The binder covers a patch of a BrnT family toxin from Phenylobacterium sp. made up of β-strands, their connecting loops and parts of nearby helices. This surface mixes hydrophobic side chains with exposed backbone and a few acidic residues.

Target sequence: MSEQETSYFEWDEGKAELNLRKHGISFDDAAYALLGLALTQESSGYEETRFTSICIAEGRLIVVVWTPRDGAIRIISARAARTNERKQYDQAIGRSASARHIGLAKGRPTIG

Starting binder, a nanobody (VHH) numbered sequentially along its chain: QVQLVESGGGVVQPGRSLRLSCAASGSNFTIIIMGWYRQAPGKQRELVASIRSSGGSTNYADSVKGRFTISRDNSKNTMYLQMNSLKPEDTAVYYCYALILEVFGVNVVQLRPYWGQGTQVTVSS

At the start, the binder's CDR1 and CDR2 meet the target's turn from Pro68 to Ala72. The long CDR3 pairs with the target backbone at Ala38 and Thr40, and lays side chains against target Tyr8, Leu34, Trp66 and Ile73. Every structure and effect on binding described here comes from computation, not experiment. Each variant is built on the template, the best design so far.

## Variant 1: I32D, L101P

Benchmarked against the template, this variant ranks far lower for predicted binding. Binder Ile32 loses its contact with target Pro68, binder Leu101 its contact with target Trp66, and the pose shifts. A charge beside a nonpolar ring and a proline constraining CDR3 are both plausible causes.

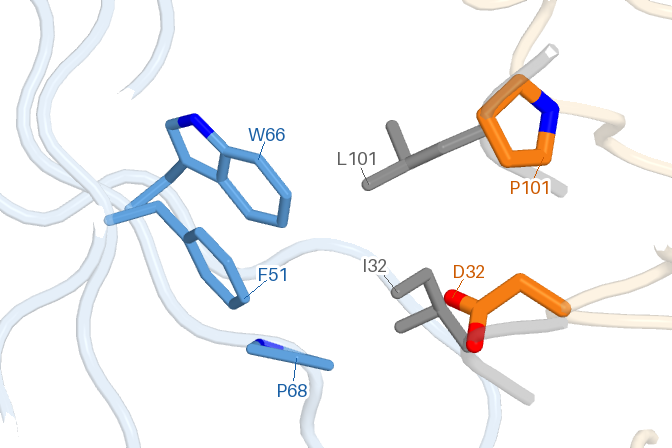
I32D and L101P near target Phe51, Trp66 and Pro68, with old side chains gray, new ones orange and target residues blue. The close-ups each come from a single predicted structure, whose polar contacts are dashed; the text goes by what most predictions agree on, which may be fewer bonds.

## Variant 2: N59S, V109G

In the computational screen, N59S with V109G is predicted to weaken binding greatly. In the template, binder Asn59 rests on target Asp70, while binder Val109 pairs with the target's Ala38 backbone and touches Thr40. The variant has no reliable pose, so a loosening of CDR3 by glycine is only a guess.

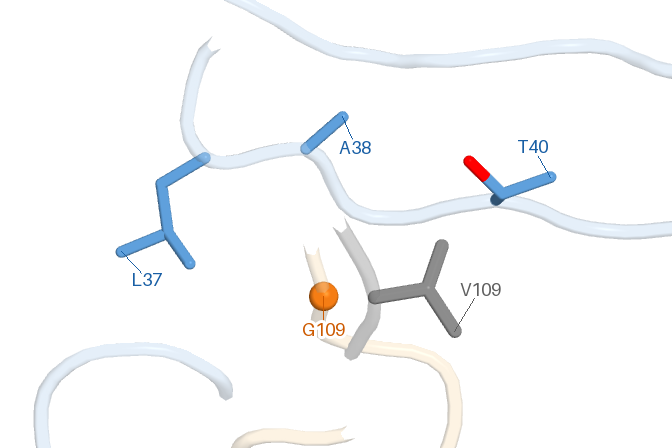
V109G near target Leu37, Ala38 and Thr40.

## Variant 3: S54N, L99Q

The prediction for S54N with L99Q is essentially no change from the template. Binder position 54, which only grazed target Thr49, now hydrogen-bonds to target Glu42. Binder Gln99 keeps leucine's contact with target Ile73 but leaves Tyr8 and Ala72. Gain and loss may cancel, and neither mutation is kept.

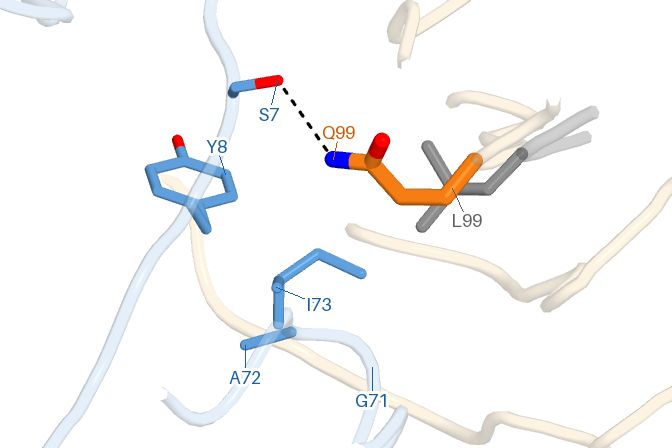
L99Q near target Tyr8, Ala72 and Ile73.

## Variant 4: S50R, N59D

Set against the template, this pair ranks far lower for modelled binding. Binder Arg50 touches target Gly71 without serine's hydrogen bond to its backbone, binder Asp59 leaves target Asp70, and the pose moves. Arginine may be too bulky here, and the aspartates may repel each other.

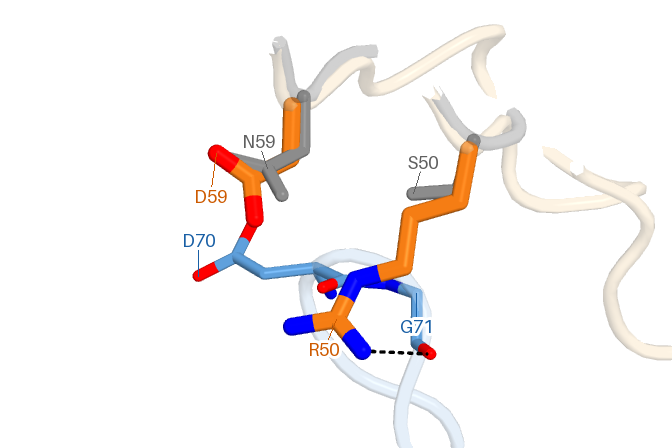
S50R and N59D near target Asp70 and Gly71, with the old binder laid onto the new pose.

## Variant 5: F104L, N107G

The screen predicts much weaker binding for F104L with N107G. In the template, binder Phe104 lies against target Leu37, and binder Asn107 makes a backbone hydrogen bond with target Thr40. The variant cannot be placed with confidence, so its contacts offer no explanation.

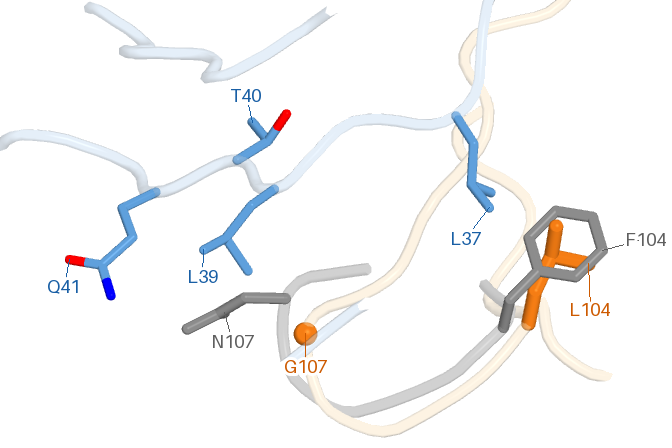
F104L and N107G near target Leu37 and Thr40, with the variant laid onto the template's pose.

## Variant 6: Y97Q, L111F

For Y97Q with L111F, the computed result is a regression from the template. Binder position 97 trades its hydrogen bond to the target's Gly71 backbone for one to Tyr8. Binder Phe111 keeps target Leu34, leaves Phe9 and reaches Leu35, Trp66 and Ile73. The pose shifts and contacts with target Pro68 are lost, which may outweigh the added packing.

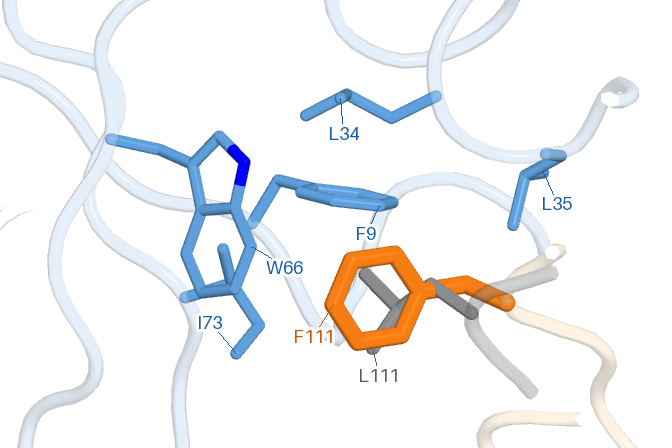
L111F near target Phe9, Leu34, Leu35, Trp66 and Ile73.

## Variant 7: N107G, L111P, P113L

Compared with the template, this variant ranks about equally for predicted binding and is not kept. In a shifted pose, binder Gly107 retains the backbone bond to target Thr40, which needs no side chain. Binder Pro111 exchanges target Phe9 for Trp66 and Ile73, and binder Leu113 touches target Gly71 as well as Tyr8. Tolerance of N107G here casts suspicion on F104L in variant 5, without proving it responsible.

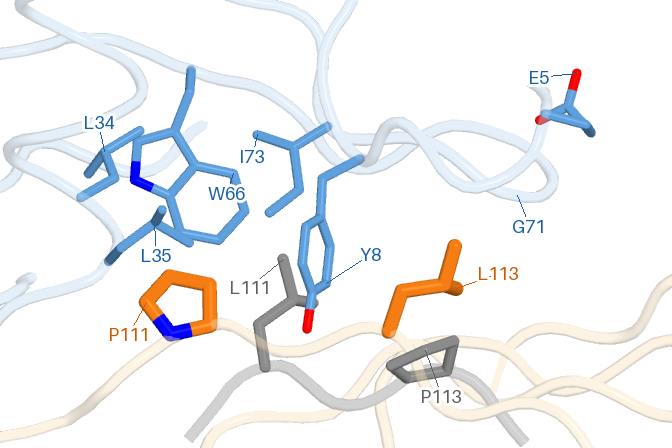
L111P and P113L near target Tyr8, Leu34, Trp66 and Ile73.

## Variant 8: I32V, I33L, S50N

Together these mutations are predicted to weaken binding sharply. Binder Val32 stays on target Pro68, but binder Leu33 slips off it, and binder Asn50 lacks serine's hydrogen bond to target Gly71. A poorer fit around the target's turn is a likely reason.

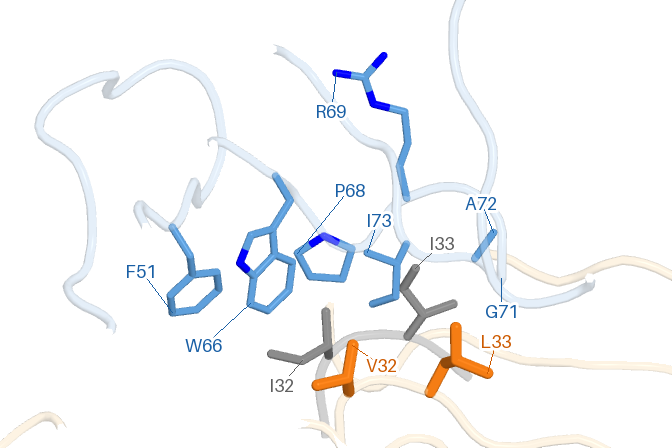
I33L and I32V near target Pro68, Gly71 and Ala72.

## Variant 9: I33L, V106M

The prediction for I33L with V106M is a step back from the template. Binder Leu33 this time keeps target Pro68 and Gly71 but loses Ala72. Binder position 106 only brushes target Leu39 with either side chain, so the altered branching at 33 seems the likelier cause.

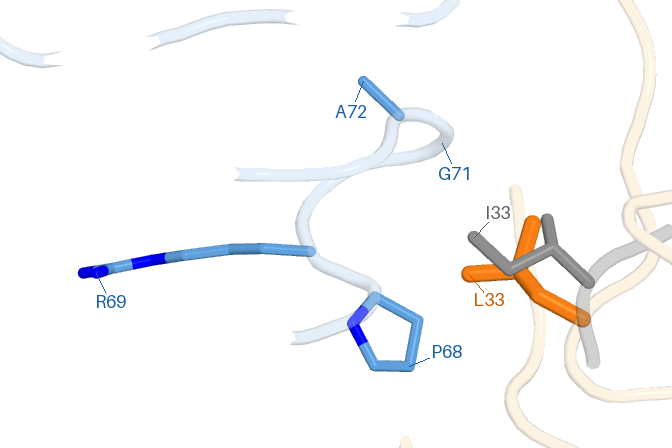
I33L near target Pro68, Gly71 and Ala72.

## Variant 10: I32V, L99F, V109T

Benchmarked against the template, this variant ranks higher for predicted binding. Binder Thr109 keeps the backbone pairing with target Ala38 and adds a hydrogen bond to Thr40, as suits a side chain shaped like valine but bearing a hydroxyl. Binder Val32 reaches target Phe51 and Trp66 as well as Pro68, and binder Phe99 holds target Tyr8 and Ile73 while losing Ala72. The credit cannot be divided, and all three mutations enter the template.

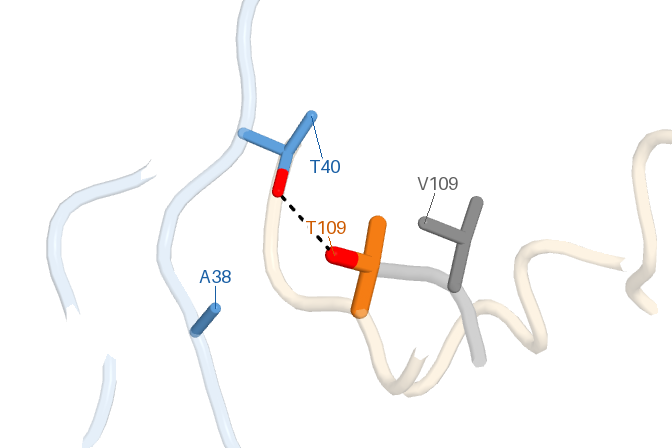
V109T near target Ala38 and Thr40.

## Variant 11: R52G, L111I

In the screen, R52G with L111I is predicted to weaken binding greatly. Glycine removes binder Arg52's salt bridge with target Glu48 and its hydrogen bond and packing with Pro68, and the pose shifts. Binder Ile111 retains leucine's contacts and adds target Leu35, which points to the missing arginine as the larger cost.

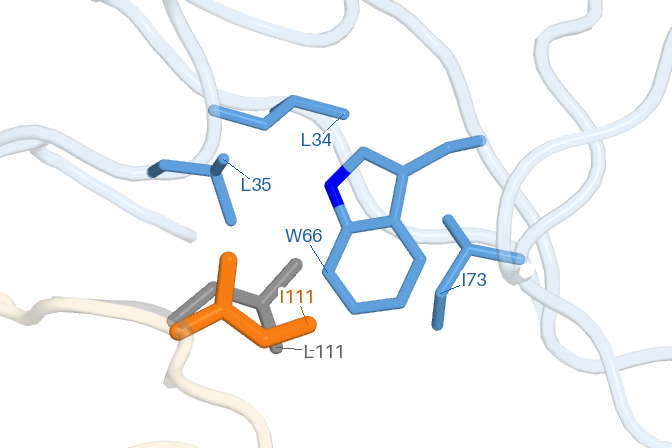
L111I near target Leu34, Leu35, Trp66 and Ile73.

## Variant 12: V32E, Y97Q, F104T

The computed result for this trio is a large regression from the template. Binder Glu32 loses target Trp66 and sets a charge against the nonpolar Phe51 and Pro68. Binder Gln97 gives up the hydrogen bond to target Gly71. Either could be costly, whereas binder position 104 only skims target Leu37 before and after.

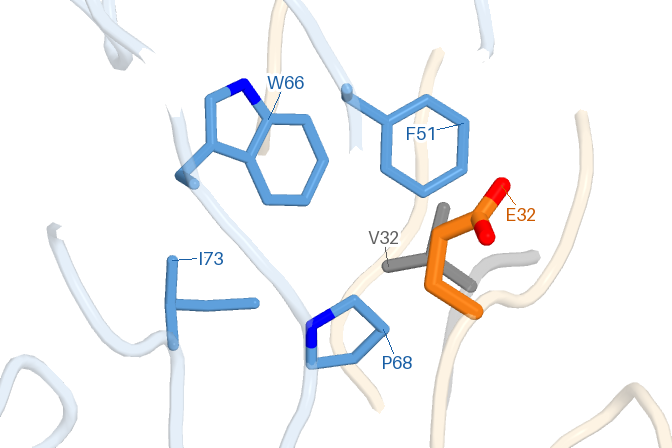
V32E near target Phe51, Trp66 and Pro68.

## Variant 13: L101M, F104N

Relative to the template, this pair ranks far lower for modelled binding. Binder Met101 touches target Phe51 and Trp66 as leucine did, and binder Asn104 remains at the fringe of target Leu37. CDR1 loses some packing on target Phe51 and Pro68, but the contacts hardly explain so large a drop.

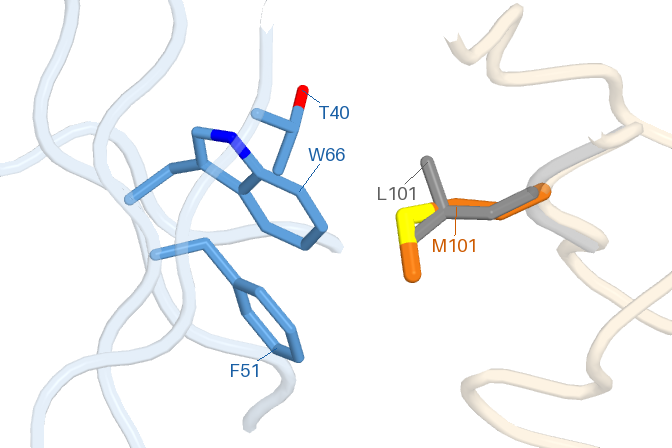
L101M near target Thr40, Phe51 and Trp66.

## Variant 14: Y97W, F99I

Y97W with F99I is predicted to weaken binding severely. Binder Trp97 still touches target Gly71 but lacks tyrosine's hydrogen bond to its backbone. Binder Ile99 keeps target Tyr8 and Ile73, so the missing hydroxyl is the clearest suspect.

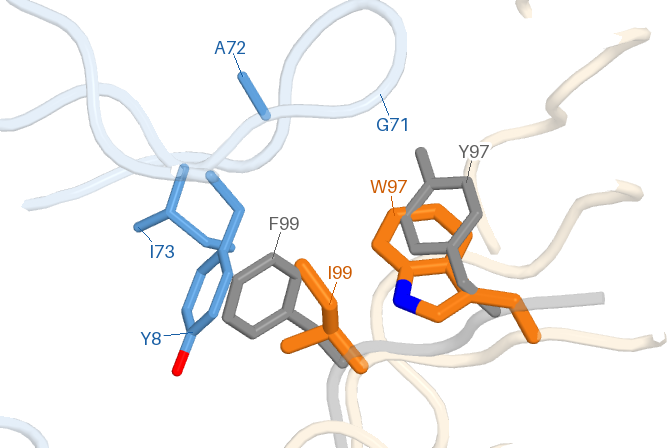
F99I and Y97W near target Tyr8, Gly71 and Ile73.

## Variant 15: F99H, P113N

For F99H with P113N, the prediction is no real change from the template, which stays. Both binder residues keep their packing and add hydrogen bonds, His99 to the backbone of target Gly71 and Asn113 to target Tyr8. The cost of burying polar groups, and binder Gln110's lost bond to target Leu35, may offset these.

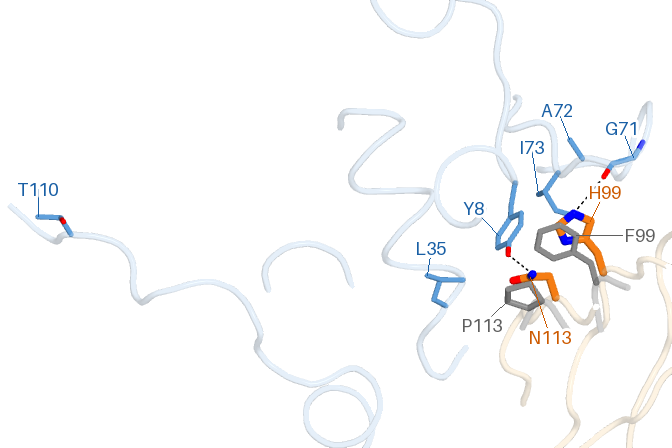
F99H and P113N near target Tyr8, Gly71 and Ile73.

## Variant 16: I33E, G55D

Benchmarked against the template, this variant ranks higher for predicted binding, and both mutations are kept. Binder Glu33 still lies on target Pro68 and now hydrogen-bonds to the backbone of Asp70 and Gly71. Backbone NH groups in a turn can cradle a carboxylate, which may outweigh the nearby charge of target Asp70. Binder framework residues Tyr37 and Leu47 join in at the turn, while binder Ser50 loses its bond there. Binder position 55 has no stable contact before or after, so I33E is the likelier contributor, though it is not tested alone.

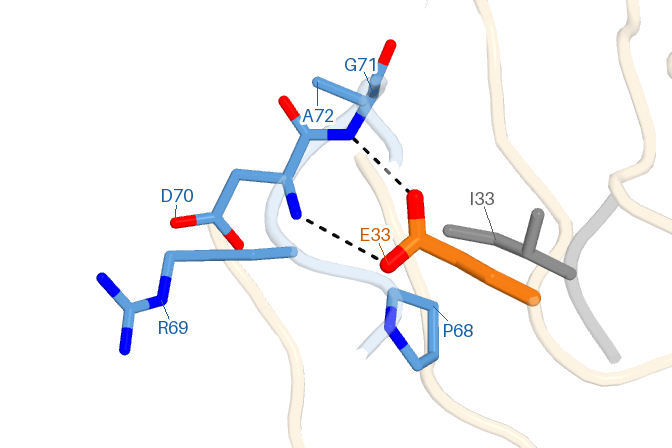
I33E near target Pro68, Asp70 and Gly71.

## The final design

Variant 16 is the best overall, carrying I32V, I33E, G55D, L99F and V109T. Its predicted binding is far better than the starting design's, and its interface is modelled with confidence.

Final sequence: QVQLVESGGGVVQPGRSLRLSCAASGSNFTIVEMGWYRQAPGKQRELVASIRSSDGSTNYADSVKGRFTISRDNSKNTMYLQMNSLKPEDTAVYYCYAFILEVFGVNVTQLRPYWGQGTQVTVSS

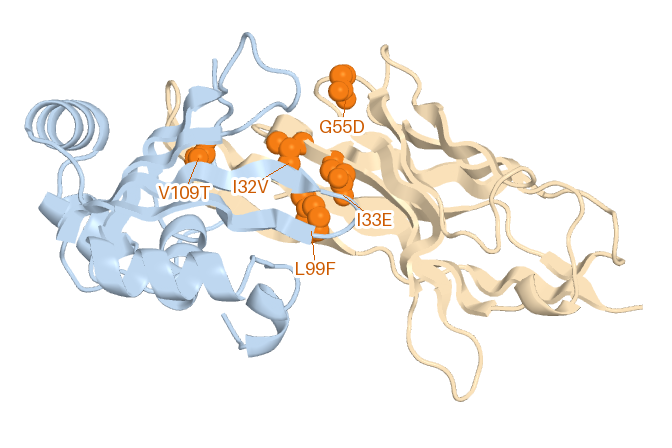
The final complex, target pale blue and binder pale orange, with side chains that differ from the start as orange spheres.

## What this target wants

The predictions favor hydrogen bonds to the backbone of the target's Asp70–Gly71 turn, supplied by binder Glu33, Tyr37 and Tyr97. They also favor CDR3 backbone pairing with target Ala38 and Thr40, with threonine at binder position 109. Nonpolar side chains cover much of the rest: binder Val32 and Leu101 around target Phe51, binder Phe99 on target Tyr8 and Ile73, and binder Leu111 on target Leu34 and Trp66. Binder positions 99 and 113 appear to tolerate polar residues too.

In the binder, the predictions disfavor an acid at 32, leucine at 33, larger residues at 50, and replacing Arg52, Asn59, Tyr97, Leu101 or Phe104. Every variant combines mutations, so each of these preferences is an inference.